Target, an Hpt domain-containing protein from Bacteroidota (possibly one domain of it): MEINYKLYRIREMAEGDEDFVKELVSAFLQEIPEDMFHLKEAVLEFNNTQIKYYAHKMKPTIDLFETGLLEDIIELEKMGNSTGNNSEIQTIFLKVITQLELVIAEMKLDFNIA

Starting antibody Fv: VH: EVQLVQSGPELKKPGASVKVSCKASGYTFTKHHMNWVRQAPGQGLEWMGWINTGTGKPTYADDFKGRFVFSLDTSVSTAYLQISSLKAEDTAVYYCERSFGSDNWGQGTLVTVSS VL: DIQVTQSPSSLSASVGDRVTITCITSTDGISLFNWYQQKPGKVPKLLISGANTLQPGVPSRFSGSGSGTDFTLTISSLQPEDVATYYCLQRYGRPSTFGQGTKVEIK

Co-folded model of the target and the binder:
């Protein structure tokens, strides 16, 4: 189905090993929801240090699964380095979270995960 | 119940060959890769590589490119490890292990290479 | 190949002590990281998958943490039956790579 994410880079790495693909998807579904929760807490508390930390932490995974959010997560990370505009942080945060929720829902359907 | 049953211990002289078998049961053999792991006496675990049981394509870790060959007989759900030109340093326990979803190891096969 | 450095190589602790074992990888990535327990003469047993997922039947005193390059196995209260050698395994790179192992003993 791969509408909100792509597995092209992952399948190239896997060289036909579908078990490896499933392990990577499982790791995404284990890590990303917790990171999203912590990022949400950081945004609600205006904690720029934690916004930077969780945006940085999520970045390799967001890129690997080709979610289309790499530029957005980089921008969140940069805003965590400054006393930036809270309105802009919240706007980008909502875009990232909304898209990641779609990715998670699609992955669960595609891999038959509850 | 998933089971991996390996062939019995081998005693070989340097320069000989050995073929270790790993018979799988309790799952669709061709849908899960098979991994091979070595453990020399008193030493740690070494990942040797894996074989795609659907295609028969092996992949070897760098230290195991050469005298080590992975193969299959899918008609009997069995993976094989063949070691040629045996050296004393090949003395080890060799495990097969199924990738993902569960913790399934063969019981190990001791290969002893002694003059 | 991704290098994995496991420390310490051995440790000795008392029953009830908190024990910490660390693995550091050469490459940052998704947390595809396993911990195994091996008792003498036995096959390795999977304790933790995906850096922090406790396997069924494994006591809750075992936990895993970490991401990126730094991963930790913790035994919150060491028990006599925990005497074993522990191995980490990175599964993100191809091929997978074990740490060197940590032998845990009781004082």
């Amino acid at each position: 189905m791969e509408i909100n994410y792509k597995l092209y880079r992952i399948r190239e790495m896997a060289e036909g090993d579908e078990d490896f693909v499933k392990e990577l998807v499982s790791a995404f579904l284990q890590e990303i929801p917790e990171d999203m929760f912590h990022l949400k807490e950081a945004v609600l508390e205006f904690n720029n240090t934690q916004i930077k930390y969780y945006a940085h932490k999520m970045k390799p995974t967001i890129d690997l699964f080709e979610t289309g959010l790499l530029e957005d997560i980089i921008e969140l990370e940069k805003m965590g380095n400054s006393t930036g505009n809270n309105s802009e942080i919240q706007t980008i945060f909502l875009k990232v979270i909304t898209q990641l929720e779609l990715v998670i829902a699609e992955m669960k359907l595609d891999f038959n995960i509850a | 119940e998933v089971q991996l049953v390996q062939s019995g211990p081998e005693l070989k002289k340097p320069g000989a060959s050995v073929k270790v078998s790993c018979k799988a049961s309790g799952y669709t053999f061709t849908k899960h890769h098979m991994n091979w792991v070595r453990q020399a006496p008193g030493q740690g675990l070494e990942w040797m590589g894996w074989i795609n049981t659907g295609t028969g394509k092996p992949t070897y870790a760098d230290d195991f490119k050469g005298r080590f060959v992975f193969s299959l007989d899918t008609s009997v759900s069995t993976a094989y490890l063949q070691i040629s030109s045996l050296k004393a340093e090949d003395t080890a326990v060799y495990y097969c292990e199924r990738s993902f979803g569960s913790d399934n190891w063969g019981q190990g096969t001791l290969v002893t290479v002694s003059s | 190949d991704i290098q994995v450095t496991q420390s310490p190589s051995s440790l000795s602790a008392s029953v009830g002590d908190r024990v910490t074992i660390t693995c550091i990888t050469s490459t940052d990535g998704i947390s595809l990281f396993n911990w195994y327990q091996q008792k003498p003469g036995k096959v390795p047993k999977l304790l933790i998958s995906g850096a922090n997922t406790l396997q069924p039947g494994v006591p809750s005193r075992f936990s895993g943490s970490g991401s990126g390059t730094d991963f930790t196995l913790t035994i919150s209260s060491l028990q006599p039956e925990d005497v074993a050698t522990y191995y980490c395994l990175q599964r993100y790179g191809r091929p997978s790579t074990f740490g060197q192992g940590t032998k845990v003993e009781i004082k």

The target site is largely helical. Acidic D19, E23, E31 and E34 lie among hydrophobic M13, F20, L24, L64 and F65, beside a loop formed by E15, G16 and D17. The starting antibody has no reliable pose on the target.

Binder residues are marked VH or VL, and numbering is sequential along each chain. All structures and changes in binding described here are computed, not measured.

## Design 1: VL 50

What does VL G50→A, which adds a methyl group in CDR-L2, do to binding?

Prediction: Binding stays about the same. Neither version settles into a dependable pose, so the methyl group has no identifiable partner. The start remains the running best.

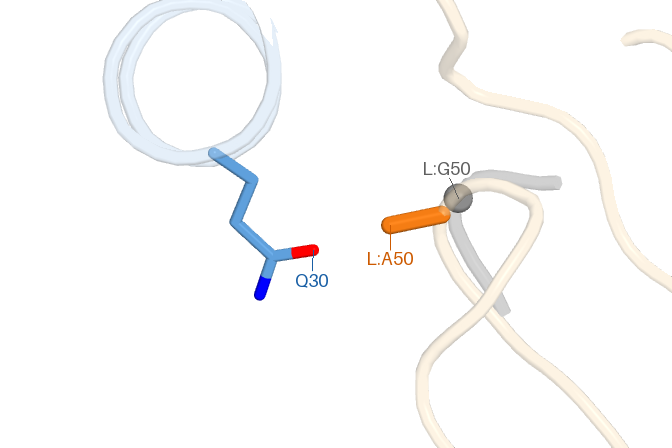
VL G50→A near target Q30, with the old side chain gray, the new one orange and target residues blue. Throughout, dashed lines are the polar contacts of just the one model drawn; only those that persist from model to model count as bonds in the text.

## Design 2: VH 100 and VL 49

How does VH F100→I / VL S49→W fare?

Prediction: The pair is predicted to diminish binding and is dropped. CDR-H3 trades an aromatic ring for a branched chain, while the VL framework gains a bulky ring. With the pose still uncertain, neither mutation can be singled out.

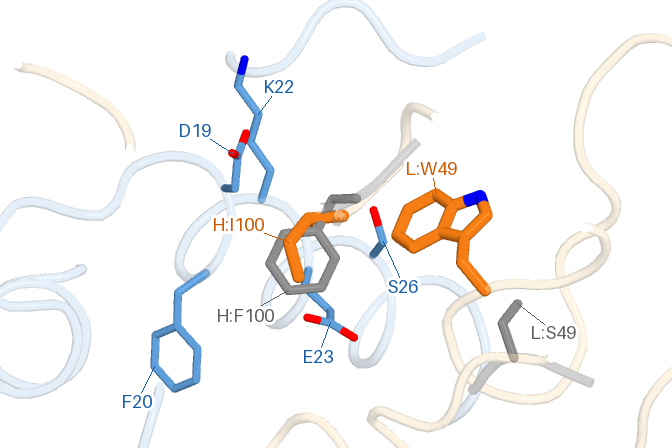
VH F100→I / VL S49→W with target D19, F20, K22, E23 and S26.

## Design 3: VL 53

What happens with VL T53→Y in CDR-L2?

Prediction: This design is expected to bind more weakly. Tyrosine keeps a hydroxyl but carries it much farther out, on a ring. No trustworthy contacts explain the loss, and threonine stays.

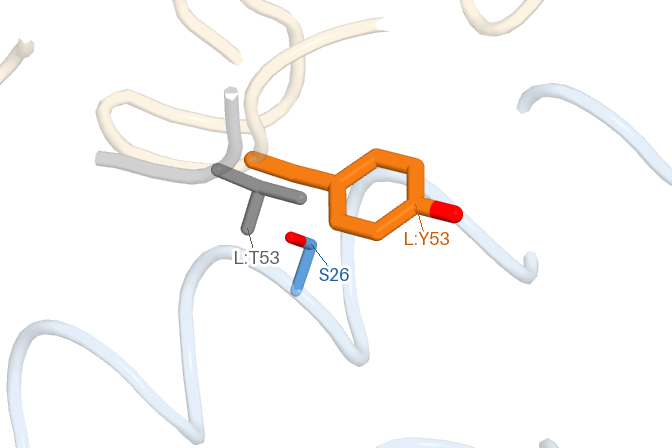
VL T53→Y near target S26, with the old binder laid onto the new pose.

## Design 4: VL 49

Does the framework mutation VL S49→T matter?

Prediction: Binding is essentially unchanged. Threonine preserves a small, hydroxyl-bearing side chain, and the pose remains unresolved. Serine is retained.

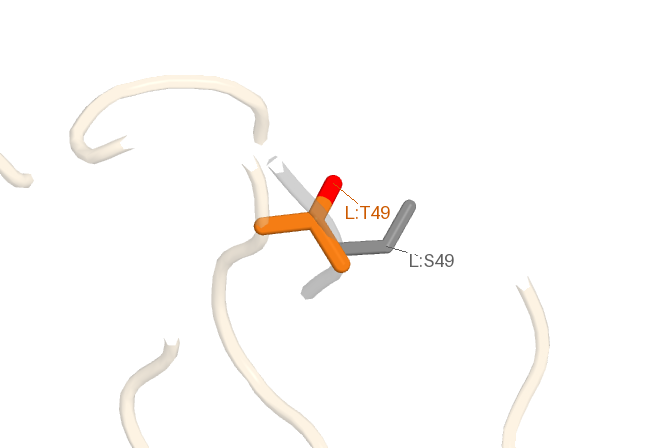
VL S49→T, with no target residue close enough to draw.

## Design 5: VL 94

What follows from VL R94→A in CDR-L3?

Prediction: The mutation is predicted to diminish binding, so arginine stays. Losing a long, positive side chain could be costly against an acidic site, though there is no firm pose to confirm this.

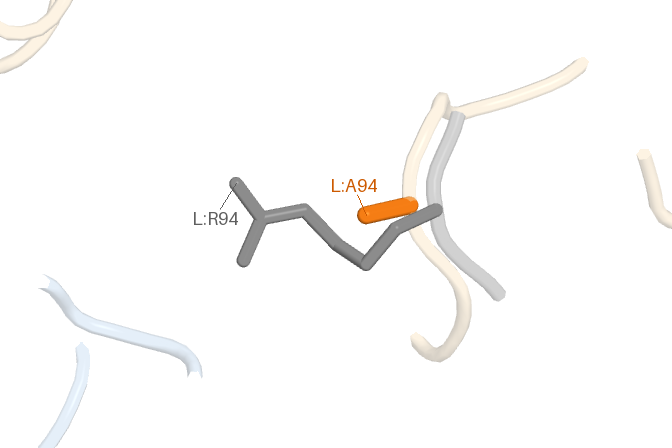
VL R94→A, with the old binder laid onto the new pose and no target residue close enough to draw.

## Design 6: VH 32, VL 31 and VL 94

How does the combination VH H32→F / VL S31→I / VL R94→A behave?

Prediction: It is predicted to bind more weakly than the start and is set aside. All three positions become nonpolar, and no convincing pose emerges. VL R94→A is unfavorable alone, so the other two mutations cannot be judged from this result.

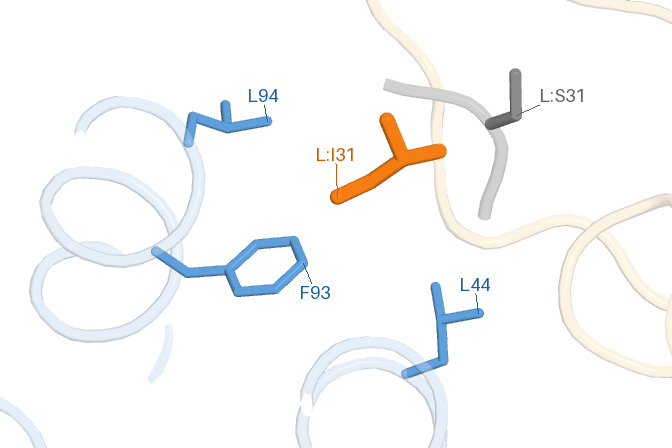
VL S31→I near target L44, F93 and L94, with the old binder laid onto the new pose.

## Design 7: VL 91

What is the effect of VL R91→S in CDR-L3?

Prediction: Weaker binding is expected, and arginine is kept. The lost positive charge may matter, or the long side chain may support the loop. The uncertain pose cannot distinguish these ideas.

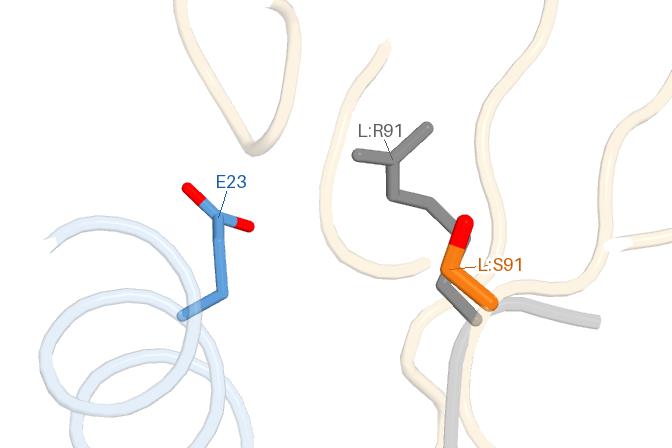
VL R91→S near target E23.

## Design 8: VH 100, VL 30 and VL 49

Where does VH F100→L / VL I30→Y / VL S49→R lead?

Prediction: Together these mutations are predicted to diminish binding. CDR-H3 loses a ring, CDR-L1 gains one and the framework gains a charge. Without a dependable pose the cause is unclear, and none is carried forward.

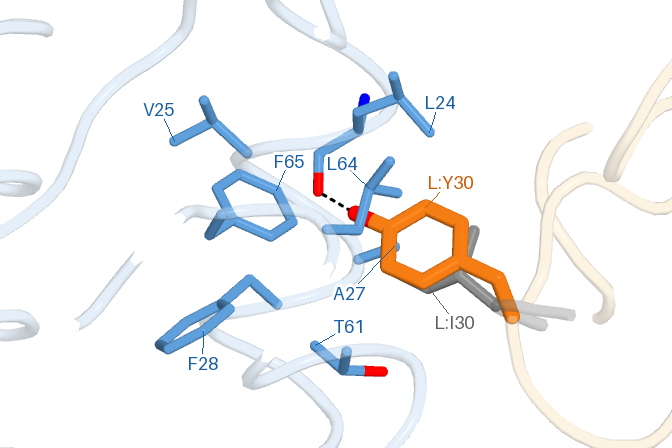
VL I30→Y with target L24, V25, A27, F28, T61, L64 and F65.

## Design 9: VL 30 and VL 91

What about VL I30→L / VL R91→V?

Prediction: The design is predicted to bind more weakly, leaving the start as the running best. The first mutation only shifts a branch point, while the second removes the arginine also lost in design 7. That makes VL 91 a plausible cause, but no reliable contacts settle it.

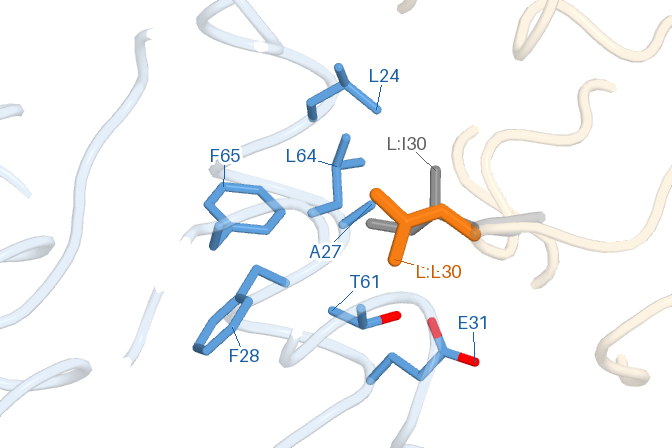
VL I30→L with target L24, A27, F28, E31, T61, L64 and F65.

## Design 10: VH 32

What does VH H32→N do in CDR-H1?

Prediction: It is predicted to boost binding and becomes the running best. A credible pose now appears, in which VH N32 hydrogen-bonds to target D19. Asparagine's compact amide is a good donor for a carboxylate and may help fix the loop against this acidic patch.

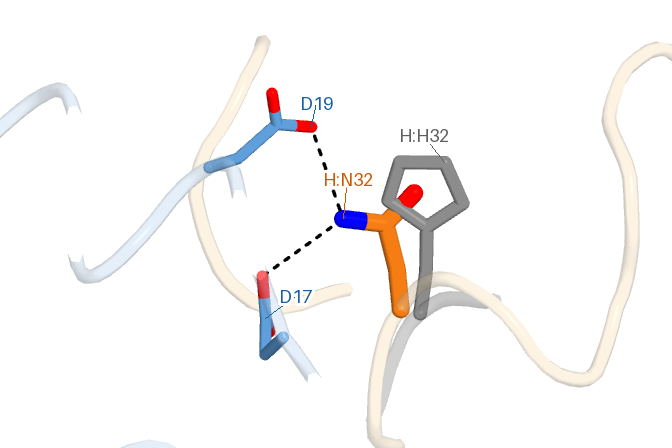
VH H32→N with target D17 and D19, the old binder laid onto the new pose.

## Design 11: VH 100 and VL 29

With VH N32 in place, how does VH F100→L / VL G29→I fare?

Prediction: Binding is expected to weaken, and the pair is dropped. In the running best, VH F100 rests against target D19, F20 and E23, while VL G29 grazes target E31 and P60. The variant loses its reliable pose. Isoleucine might crowd CDR-L1, but the two effects cannot be separated.

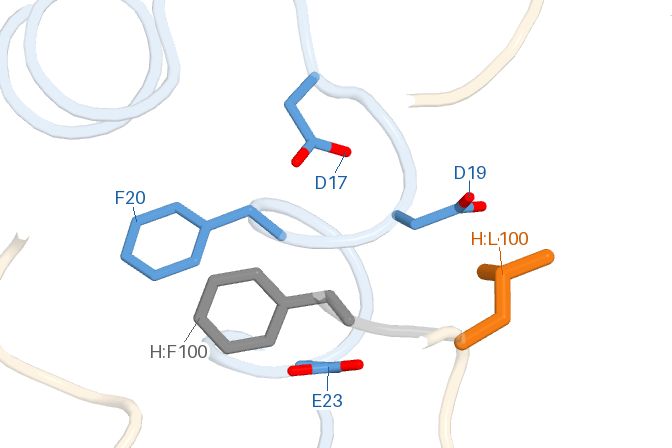
VH F100→L with target D17, D19, F20 and E23.

## Design 12: VH 55

What comes of VH T55→K in CDR-H2?

Prediction: This design is predicted to bind far more weakly and is discarded. Threonine has no lasting target contact, yet with lysine the pose becomes uncertain, so no direct contact explains the drop. Added positive charge is evidently not favored everywhere, even against an acidic site.

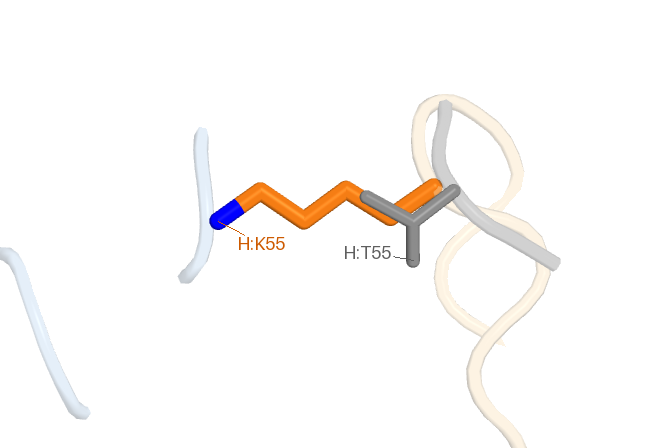
VH T55→K laid onto the earlier design's pose, with no target residue close enough to draw.

## Design 13: VH 100

What happens when VH F100→G removes the side chain altogether?

Prediction: The design is predicted to bind more tightly and becomes the running best. Where phenylalanine presses on target D19, F20 and E23, glycine only brushes these residues and D17. Neighboring VH S99 gains a hydrogen bond to target D17, while VL R94 loses its packing against target F20.

A bulky hydrophobic group may sit poorly between carboxylates, or glycine may let CDR-H3 bend into a better shape. Both ideas fit the isoleucine and leucine variants, although those carry other mutations too.

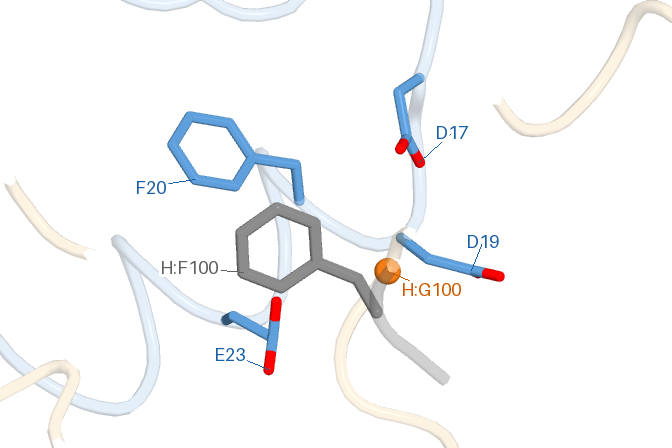
VH F100→G with target D17, D19, F20 and E23.

## Design 14: VH 99 and VL 51

How does VH S99→F / VL A51→R change things?

Prediction: The pair is predicted to boost binding, and both mutations enter the running best. VH 99 exchanges its hydrogen bond to target D17 for packing against D17 and F20. VL 51, previously without a stable contact, now forms a salt bridge with target E34.

Elsewhere, VH N32 and the VH H33 backbone engage target D17, and VH W50 settles against target E15. Aromatic packing and charge pairing could each contribute, so the credit goes to the pair.

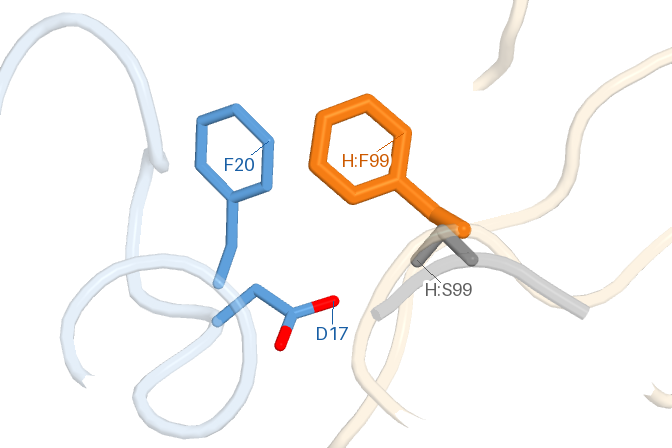
VH S99→F with target D17 and F20.

## Design 15: VL 51

What is the result of VL R51→K, which exchanges one positive residue for another?

Prediction: Lysine is predicted to diminish binding, so arginine stays. The salt bridge to target E34 survives, and VL I30 even gains packing against target T61, so the contacts do not explain the loss. Arginine's longer reach and broad guanidinium group may suit this carboxylate better.

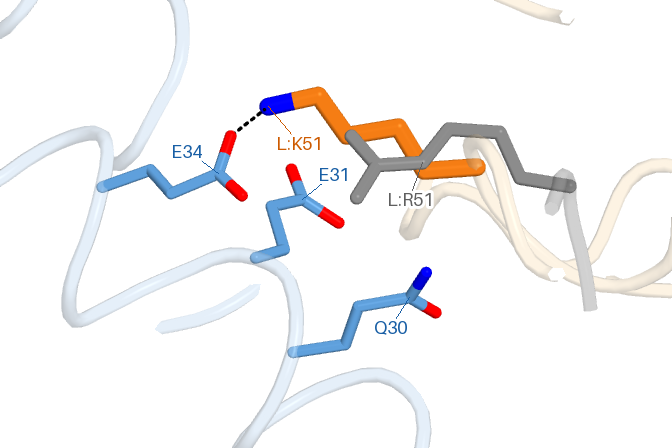
VL R51→K with target Q30, E31 and E34.

## Design 16: VH 33, VL 50 and VL 93

What does VH H33→R / VL G50→R / VL G93→P bring?

Prediction: The design is predicted to bind more tightly and takes over as the running best. VH 33 keeps its hydrogen bond to the target A14 backbone and its own backbone bond to target D17. It gives up its contacts with target E15 but adds a salt bridge to D17, while VH K57 now pairs with E15.

VL G50 only skims target Q30, whereas arginine lies along target E23, S26 and A27 and forms a salt bridge with E23. Its reach and charge may supply what alanine lacks in design 1. VL 93, in CDR-L3, has no steady target contact before or after, though proline could stiffen the loop.

VH F99 shifts from target D17 and F20 to E23. VL I30 gains packing on target E31 as VL S31 loses its backbone bond to that residue. Better charge matching is a reasonable inference, but none of the three mutations is tested alone.

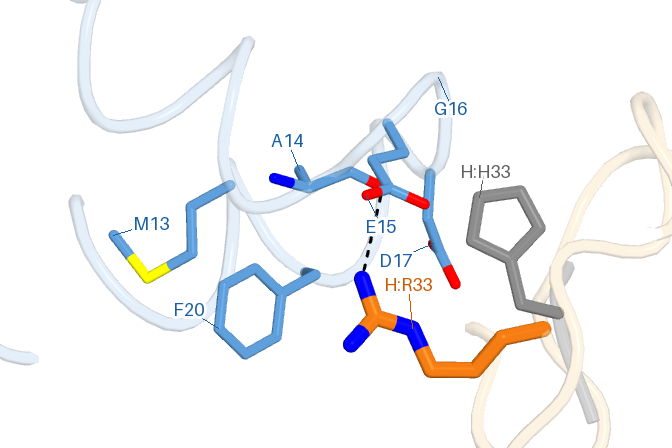
VH H33→R with target M13, A14, E15, G16, D17 and F20.

## Design 17: VH 34

Does VH M34→L in CDR-H1 make a difference?

Prediction: Binding is expected to stay roughly level, and methionine is retained. Neither hydrophobic side chain holds a contact with the target. VL R94 loses its packing against target M13, with little apparent consequence.

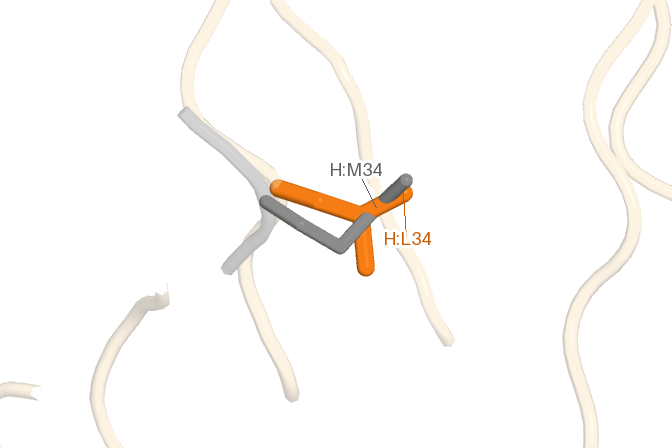
VH M34→L, with no target residue close enough to draw.

## Design 18: VL 92

What does VL Y92→V do in CDR-L3?

Prediction: It is predicted to diminish binding sharply, so tyrosine stays. The ring spans target M13, F20, L24 and L64, whereas valine reaches only F20 and L24. VL R94 also loses its packing and hydrogen bond with target M13, and VL I30 loses target E31. The large ring probably fills this hydrophobic patch and steadies the contacts around it.

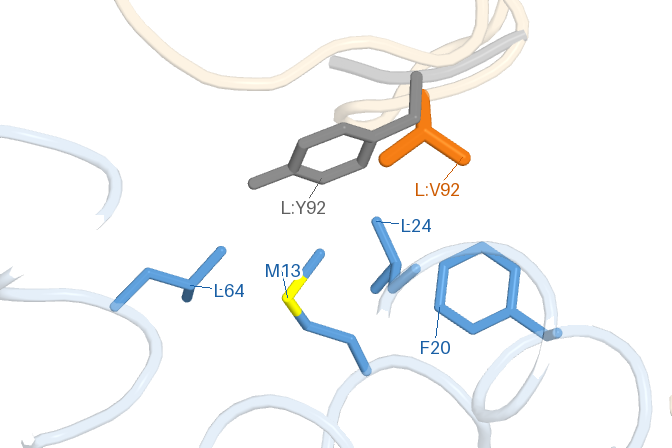
VL Y92→V with target M13, F20, L24 and L64.

## What this target wants

The overall best is design 16: VH: EVQLVQSGPELKKPGASVKVSCKASGYTFTKNRMNWVRQAPGQGLEWMGWINTGTGKPTYADDFKGRFVFSLDTSVSTAYLQISSLKAEDTAVYYCERFGGSDNWGQGTLVTVSS VL: DIQVTQSPSSLSASVGDRVTITCITSTDGISLFNWYQQKPGKVPKLLISRRNTLQPGVPSRFSGSGSGTDFTLTISSLQPEDVATYYCLQRYPRPSTFGQGTKVEIK

It carries VH H32→N / VH H33→R / VH S99→F / VH F100→G / VL G50→R / VL A51→R / VL G93→P. It is predicted to bind far more tightly than the start, with moderate confidence in the modelled interface.

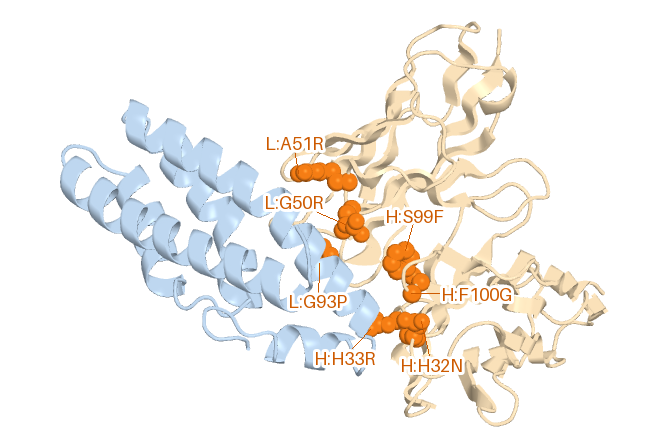
The final complex, with the target pale blue, the binder pale orange and side chains that differ from the start as orange spheres.

The predictions favor a hydrophobic center with a large aromatic residue at VL 92. VL L32 adds packing against target F20, E23 and L24, and VL I30 against target E31, T61 and F65. VL R94 lies against target M13 and hydrogen-bonds to its backbone.

Around this center, they favor positive side chains placed within reach of carboxylates. VH K31, R33 and K57 pair with target D19, D17 and E15 respectively, while VL R50 and R51 pair with target E23 and E34. Compact polar residues complete the rim: VH N32 bonds to target D17 and D19, VH N52 to target E15, VL N52 and T53 to target Q30, and VL D28 to target H56. In CDR-H3, the favored arrangement is glycine at VH 100 beside phenylalanine at VH 99.

The predictions argue against shrinking VL Y92, removing the arginines at VL 91 and 94, or placing a bulky hydrophobic residue at VH 100. They also disfavor tyrosine at VL 53 and lysine at VL 51 or, especially, VH 55.